The starting design is a 75-residue minibinder that lays three strands and nearby loops against its target, the UPF0122 protein M2095_000922 from Erysipelotrichaceae. All structures and changes in binding described here are computed, not measured.

Target sequence: MRKSFDDINTYLDFYEDLLTDKQREIMNEYYREDYSLAEIAENRGISRSAVSDNIKRVTKILEDYEKKLHLLKKFQVRQTLYEKLADEHANIKEIQKKLKESEIENYE

Starting binder: MEEYTVFIRKTGRKIIAAVFDEDDEEVAILEGESADELEEKLKKVVKVDEEFESYIRDLDKKSEDSPPVEFKLTR

Predicted complex (target, then binder):
Amino acid sequence: MRKSFDDINTYLDFYEDLLTDKQREIMNEYYREDYSLAEIAENRGISRSAVSDNIKRVTKILEDYEKKLHLLKKFQVRQTLYEKLADEHANIKEIQKKLKESEIENYE
Amino acid sequence: MEEYTVFIRKTGRKIIAAVFDEDDEEVAILEGESADELEEKLKKVVKVDEEFESYIRDLDKKSEDSPPVEFKLTR
């Protein structure tokens, strides 16, 4: 399954501070500032394939961060619990307990 | 001469260390459930110094998540 553009931007929201400056800059140029691979390559004085390879390697690093830290998963769990609070039959105490537990849960 | 960038972050019960070389290539992404476990793994990759050891010991004492912190360590 190919990672969508939005999936990688979501990983960047959670993990960009765990990237080196160079890694962060190239990912921001491509995914947030919408520079093409050719534009990035010209600005950096390297080939398009080198840019593409670098982006692929950083993408793998971001995926590995989620496998170890689960920040996106924790966020998704909290969003689901918040949606349950809107339910007229919601068990508020149970939902509050689960929200607190999600701060320390490991999701392997 | 080999300087590595090491990012440290605590989330939940895990402390994670991400190690990059001077060319920003991944050397290791390591995790531990204690400062001792993480340090054992890190010593195989970099020389840990007193400032780094003190920091991860402090993280081990806390229950809350931490923001990432960057260290420059050598091999």
């Amino acid at each position: 399954m190919r990672k969508s553009f939005d999936d990688i931007n979501t990983y960047l929201d959670f993990y960009e501070d765990l990237l080196t400056d160079k890694q962060r800059e190239i990912m921001n140029e491509y995914y947030r500032e919408d520079y093409s691979l050719a534009e990035i390559a010209e600005n950096r004085g390297i080939s398009r394939s080198a840019v593409s390879d670098n982006i692929k390697r950083v993408t793998k690093i971001l995926e590995d961060y989620e496998k170890k830290l689960h920040l996106l998963k924790k966020f998704q769990v909290r969003q689901t619990l918040y949606e349950k609070l809107a339910d007229e039959h919601a068990n508020i105490k149970e939902i509050q307990k689960k929200l607190k537990e999600s701060e320390i849960e490991n999701y392997e | 001469m080999e300087e590595y960038t090491v990012f440290i972050r605590k989330t939940g019960r895990k402390i994670i260390a991400a190690v990059f070389d001077e060319d920003d290539e991944e050397v290791a992404i390591l995790e531990g459930e204690s400062a001792d476990e993480l340090e054992e793994k890190l010593k195989k990759v970099v020389k840990v110094d007193e400032e780094f050891e003190s920091y991860i010991r402090d993280l081990d004492k806390k229950s809350e998540d931490s923001p990432p912190v960057e260290f420059k360590l050598t091999r």

The binder's first strand sets F7 and R9 against the target loop around L18, and T11 against target L69. On the next two strands, I16, A18 and I29 cover the target's Y65, K68 and L69, while F20 meets its T20, Q23 and I61. From the binder's loops, D24 hydrogen-bonds to target T20 and Q23, E25 forms a salt bridge with target R57, and P68 rests on target D17 and L18. Each round swaps binder residues in the baseline, the best design so far.

## Round 1

Would the binder be expected to bind better or worse after I to M at position 16?

Prediction: Better. On the second strand, I16 touches target K68 and L69. The longer, more flexible methionine keeps both and also reaches Y65, which suggests a closer fit to this patch. Binder R9 gains contact with target L69, and binder D65 forms a salt bridge with target K74. The swap is kept.

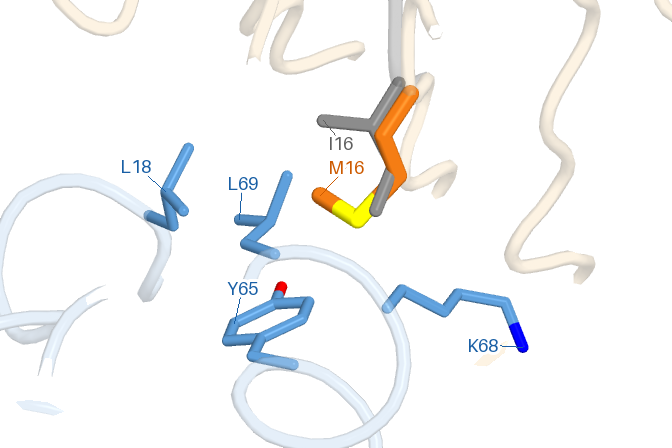
I to M at position 16, with the old side chain gray, the new one orange, and target L18, Y65, K68 and L69 blue. The close-ups each come from a single predicted structure, whose polar contacts are dashed; the text goes by what most predictions agree on, which may be fewer bonds.

## Round 2

Do F to L at position 52 and R to Q at position 75 push predicted affinity up or down?

Prediction: Up. Position 52, in the second helix, and position 75, at the chain's end, have no steady hold on the target before or after. Elsewhere, binder K14 gains a hydrogen bond to the backbone of target K68, and binder M16 reaches target L18. Any effect is presumably indirect, and the contacts do not show which swap matters. Both carry forward.

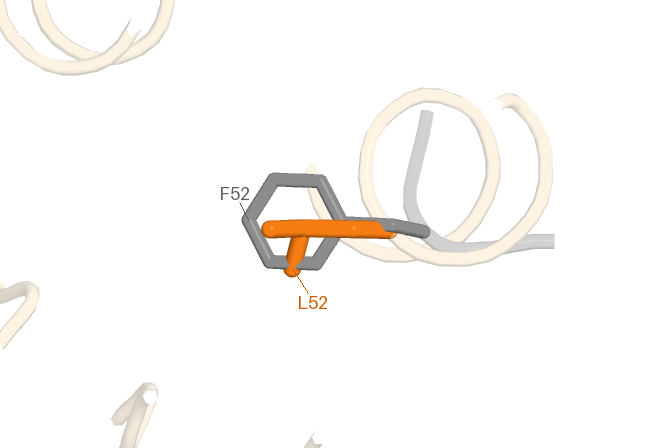
F to L at position 52, with no target residue near enough to draw.

## Round 3

Does pairing R to I at position 9 with T to I at position 11 help or hurt modelled binding?

Prediction: It helps. Both first-strand positions keep their target partners, L18 and L69 for position 9, and L69 and L71 for position 11, though binder M16 loses target L18. Isoleucines plausibly suit these leucines better than charged or polar side chains do, but neither swap is tested alone. Both join the baseline.

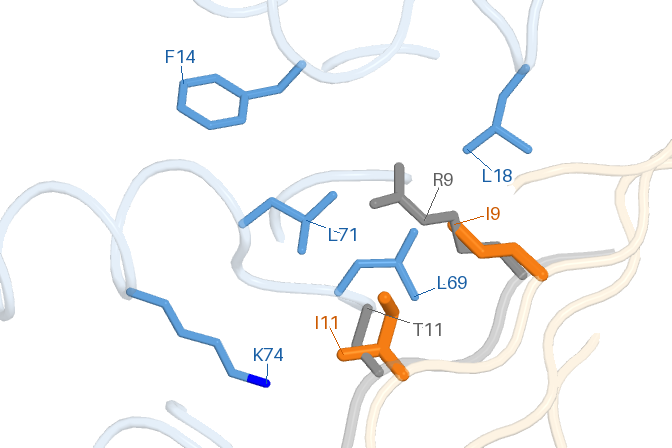
R to I at position 9 and T to I at position 11, near target L18, L69 and L71.

## Round 4

Do M to F at position 16 and E to Y at position 31 give better computed affinity than the baseline has?

Prediction: No, far poorer affinity. F16 keeps target K68 and L69 but loses Y65. On the third strand, Y31 gives up the contact E31 makes with target K68, and binder K14 loses its hydrogen bond. One or both rigid rings may fit poorly here. Neither is kept.

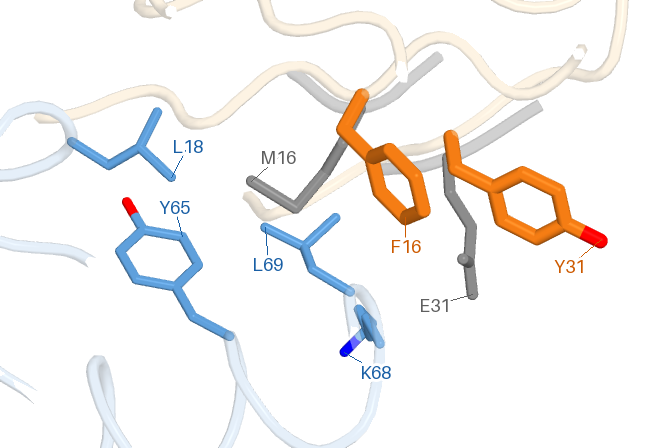
M to F at position 16 and E to Y at position 31, with target Y65, K68 and L69.

## Round 5

With M to I at position 16 and D to G at position 24, is the binder predicted to be stronger or weaker than the baseline?

Prediction: Much weaker. The variant cannot be placed reliably on the target. Glycine removes the loop side chain that hydrogen-bonds to target T20 and lies against K22 and Q23. Since the starting design docks with I16, losing D24 may be the larger cost. The baseline stands.

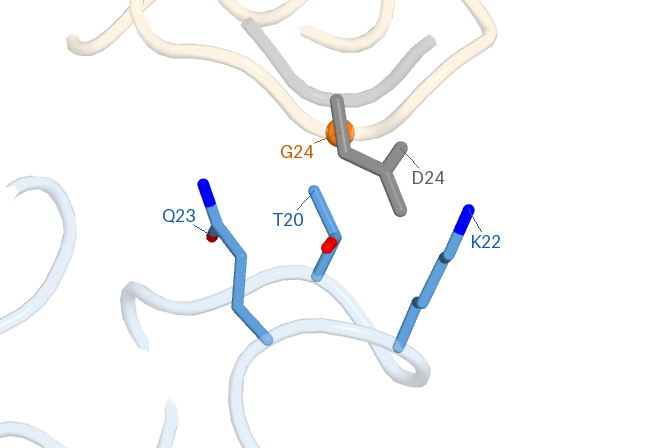
D to G at position 24, laid onto the baseline's pose beside target T20, K22 and Q23.

## Round 6

How does the variant with A to F at position 18 and E to Y at position 26 stack up against the baseline on predicted binding?

Prediction: Far behind it. F18, on the second strand, touches target L69 as well as Y65, and Y26 trades a like-charge neighbor, target D64, for contact with I61. However, binder I9 loses both target leucines and binder K14 loses its hydrogen bond. The added bulk may displace neighboring contacts. Both swaps are dropped.

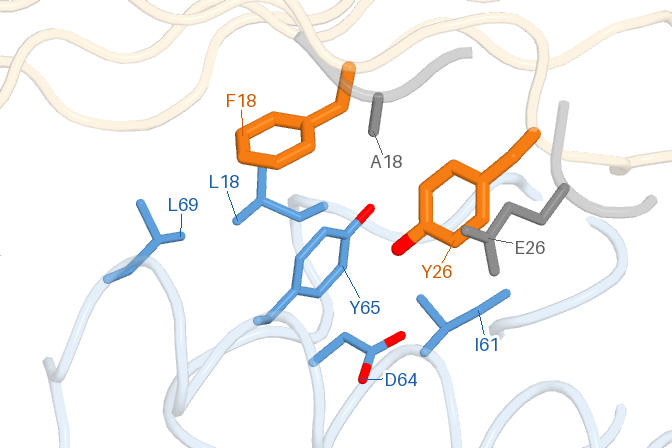
A to F at position 18 and E to Y at position 26, with target I61, D64, Y65 and L69.

## Round 7

Would modelled binding be better or worse after F to S at position 20 and P to K at position 68?

Prediction: Far worse. No dependable bound arrangement emerges. Serine is probably too small to replace a ring spanning target T20, Q23 and I61, while lysine replaces the loop proline beside target D17 and L18. This round alone cannot separate the two, and neither is retained.

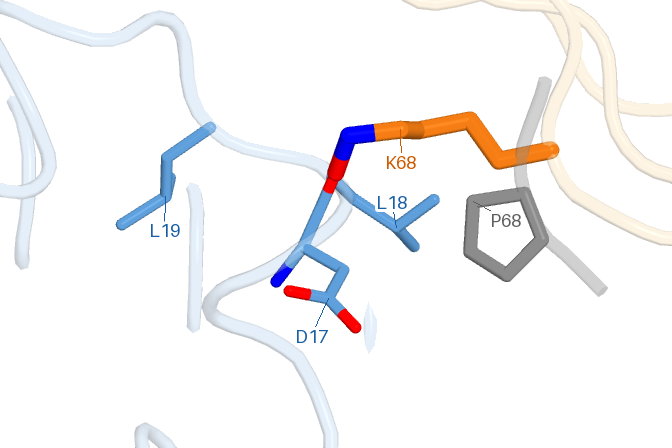
P to K at position 68, with target D17, L18 and L19.

## Round 8

Does E to S at position 31 move expected affinity up or down?

Prediction: Neither direction, it seems. Binder E31 lies against target K68, whereas the shorter serine only grazes it. That contact therefore appears to contribute little. The baseline keeps E31.

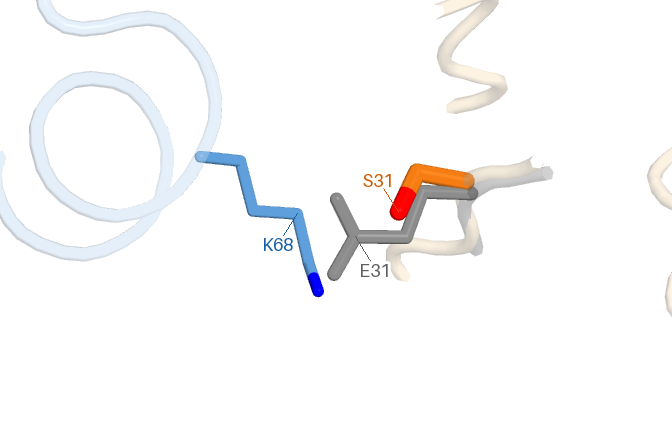
E to S at position 31, beside target K68.

## Round 9

Does P to V at position 68 help or hurt predicted binding?

Prediction: Neither. Valine covers target D17 and L18 as proline does, and binder M16 picks up target L18. Another compact nonpolar side chain seems to serve equally well in this loop. Proline stays.

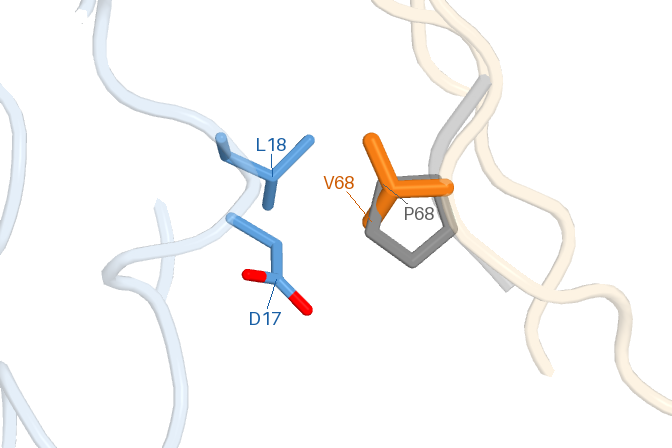
P to V at position 68, beside target D17 and L18.

## Round 10

Does P to A at position 68 give better modelled affinity than the baseline has?

Prediction: No, about equal affinity. Even alanine maintains contact with target D17 and L18, suggesting that neither proline's ring nor valine's bulk is needed. The baseline is unchanged.

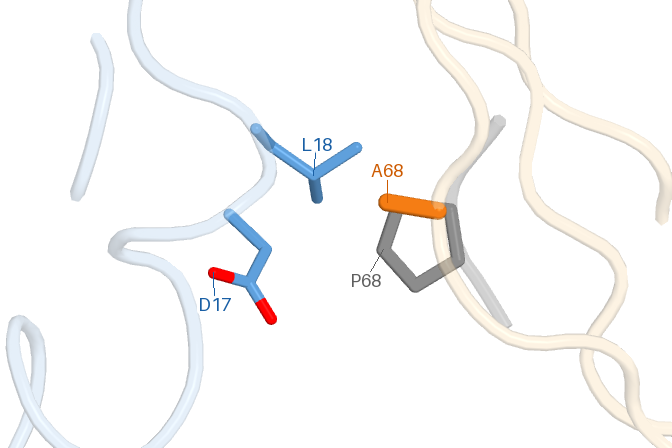
P to A at position 68, beside target D17 and L18.

## Round 11

Is the variant with F to E at position 7 expected to be a stronger or weaker binder than the baseline?

Prediction: Much weaker. On the first strand, F7 covers target L18, L19 and T20. With glutamate, the binder has no reliable placement, probably because a broad nonpolar contact gives way to a charge that is costly to bury beside leucines. F7 stays.

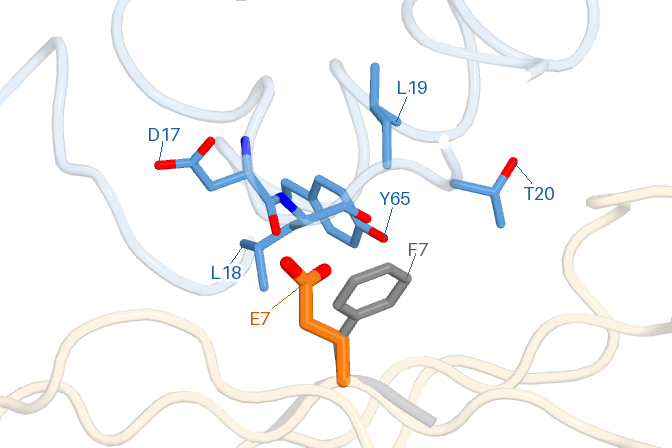
F to E at position 7, laid onto the baseline's pose near target L18, L19 and T20.

## Round 12

Where do I to S at position 9 and E to N at position 25 leave predicted binding relative to the baseline?

Prediction: Far behind it. S9 loses target L69 and only brushes L18, while neutral N25 cannot keep the salt bridge and scarcely reaches target R57. Either loss could matter, and a new contact between binder M16 and target L18 does not appear to compensate. The pair is set aside.

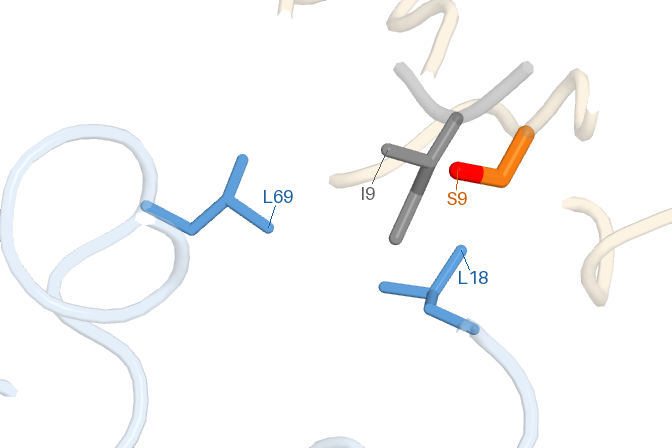
I to S at position 9, with target L18 and L69.

## Round 13

Would the binder be predicted to bind better or worse after E to W at position 25 and P to K at position 68?

Prediction: Worse. W25 rests on target R57 without a salt bridge, while the new lysine retains target D17 and L18. Binder D24 loses target K22, and binder E33 nears the like-charged target E108. The missing salt bridge is a plausible cost. Because this variant still docks with lysine at position 68, losing F20 looks like the main problem in round 7. Neither swap carries forward.

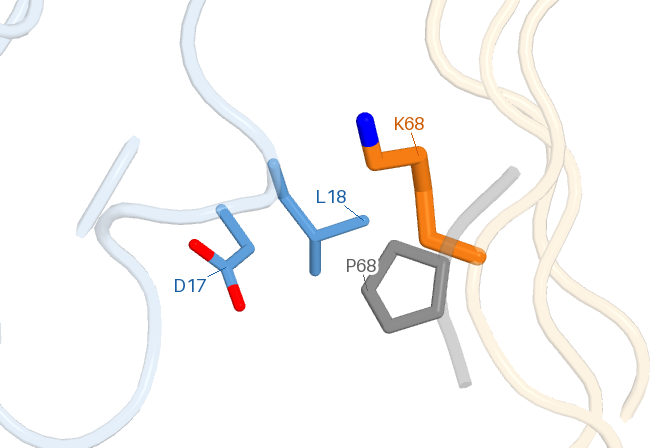
P to K at position 68, beside target D17 and L18.

## Round 14

Do D to E at position 24 and P to R at position 68 push computed affinity up or down?

Prediction: Sharply down. The binder's placement becomes uncertain. Glutamate preserves the charge, but its extra carbon may spoil the fit against target T20, K22 and Q23. The tolerance of position 68 in other rounds points toward position 24, although arginine is never tested alone. The baseline holds.

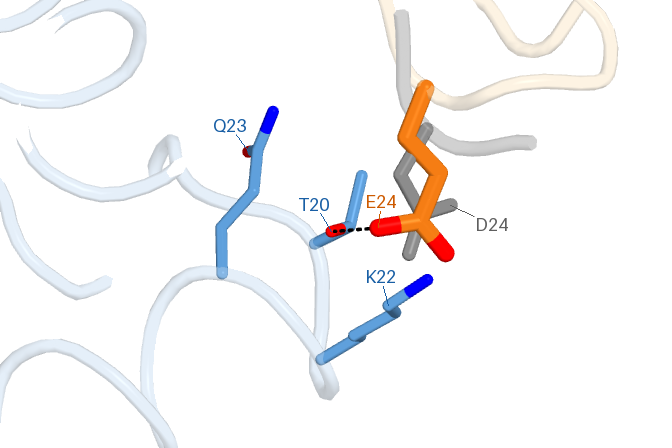
D to E at position 24, with target T20, K22 and Q23.

## Round 15

Does combining I to L at position 9 with E to N at position 25 help or hurt expected binding?

Prediction: It hurts. L9 keeps target L69 but loses L18, and N25 again forfeits the salt bridge to target R57. Binder D24 and E31 lose target K22 and K68 respectively, while binder M16 gains target L18. The setback is smaller than in round 12, which differs only at position 9, so leucine seems to suit this nonpolar patch better than serine. Both swaps are dropped.

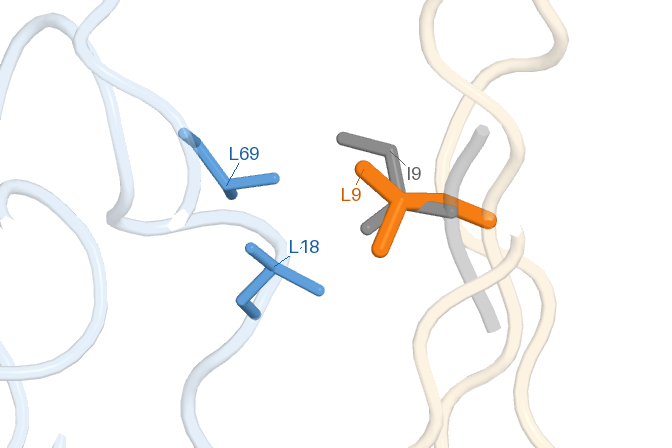
I to L at position 9, with target L18 and L69.

## Round 16

Do K to Y at position 14 and F to T at position 20 give better predicted affinity than the baseline has?

Prediction: No, far poorer affinity. No trustworthy docking remains. These second-strand swaps remove the lysine that hydrogen-bonds to the backbone of target K68 and the ring that covers target T20, Q23 and I61. The result fits a need for F20, though either swap may contribute. Neither is kept.

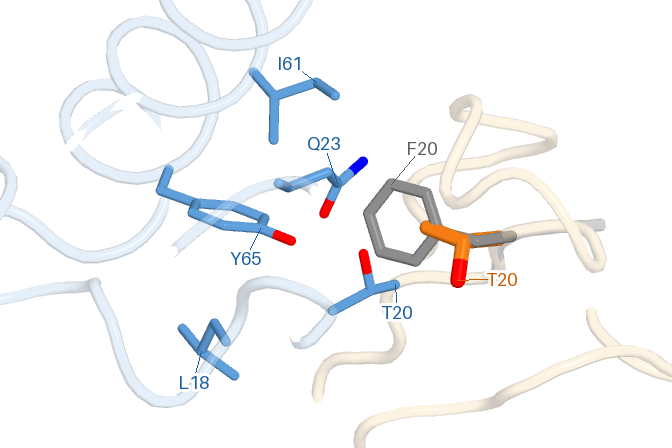
F to T at position 20, laid onto the baseline's pose near target T20, Q23 and I61.

## Round 17

Does E to H at position 26 make the modelled binder stronger or weaker than the baseline?

Prediction: Weaker. Histidine removes a negative charge near target D64 and touches I61, which looks favorable. Yet binder E31 loses target K68, and binder E33 approaches the like-charged target E108. The contacts do not clearly explain the result. E26 stays.

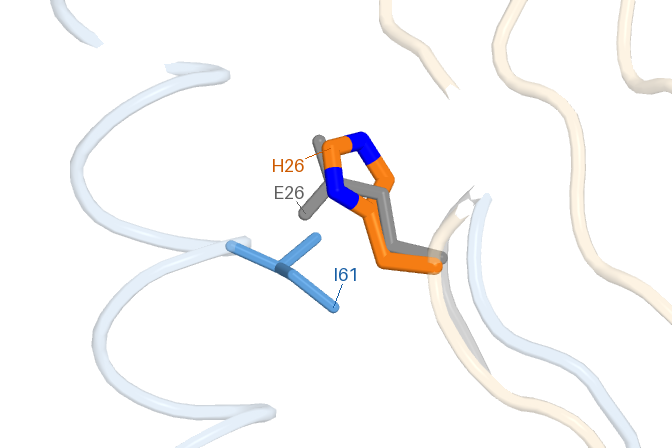
E to H at position 26, beside target I61.

## What does this target want?

The best design overall is the baseline from round 3, predicted to bind far better than the start. It carries I9, I11, M16, L52 and Q75.

Final binder: MEEYTVFIIKIGRKIMAAVFDEDDEEVAILEGESADELEEKLKKVVKVDEELESYIRDLDKKSEDSPPVEFKLTQ

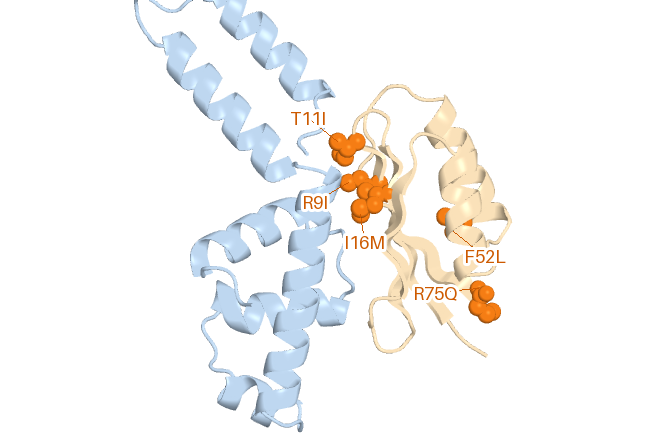
The final complex, with the target pale blue, the binder pale orange and side chains that differ from the start as orange spheres.

The predictions favor a nonpolar strand face over target L18, Y65, L69 and L71, made from the binder's aromatic F7, branched I9 and I11, flexible M16 and small A18. Beside it, they favor binder F20 over target T20, Q23 and I61. The preferred polar links run from binder D24 to target T20 and Q23, from binder E25 to target R57, and from binder K14 to the backbone of target K68. Many of these preferences rest on paired swaps, as does the apparent benefit of binder L52 and Q75 away from the interface.

Binder position 31 tolerates serine, and position 68 accepts valine or alanine. The predictions argue against a negative charge at 7, small polar residues at 9 or 20, aromatic bulk at 16 or 18, histidine at 26, and replacing the acidic residues at 24 or 25.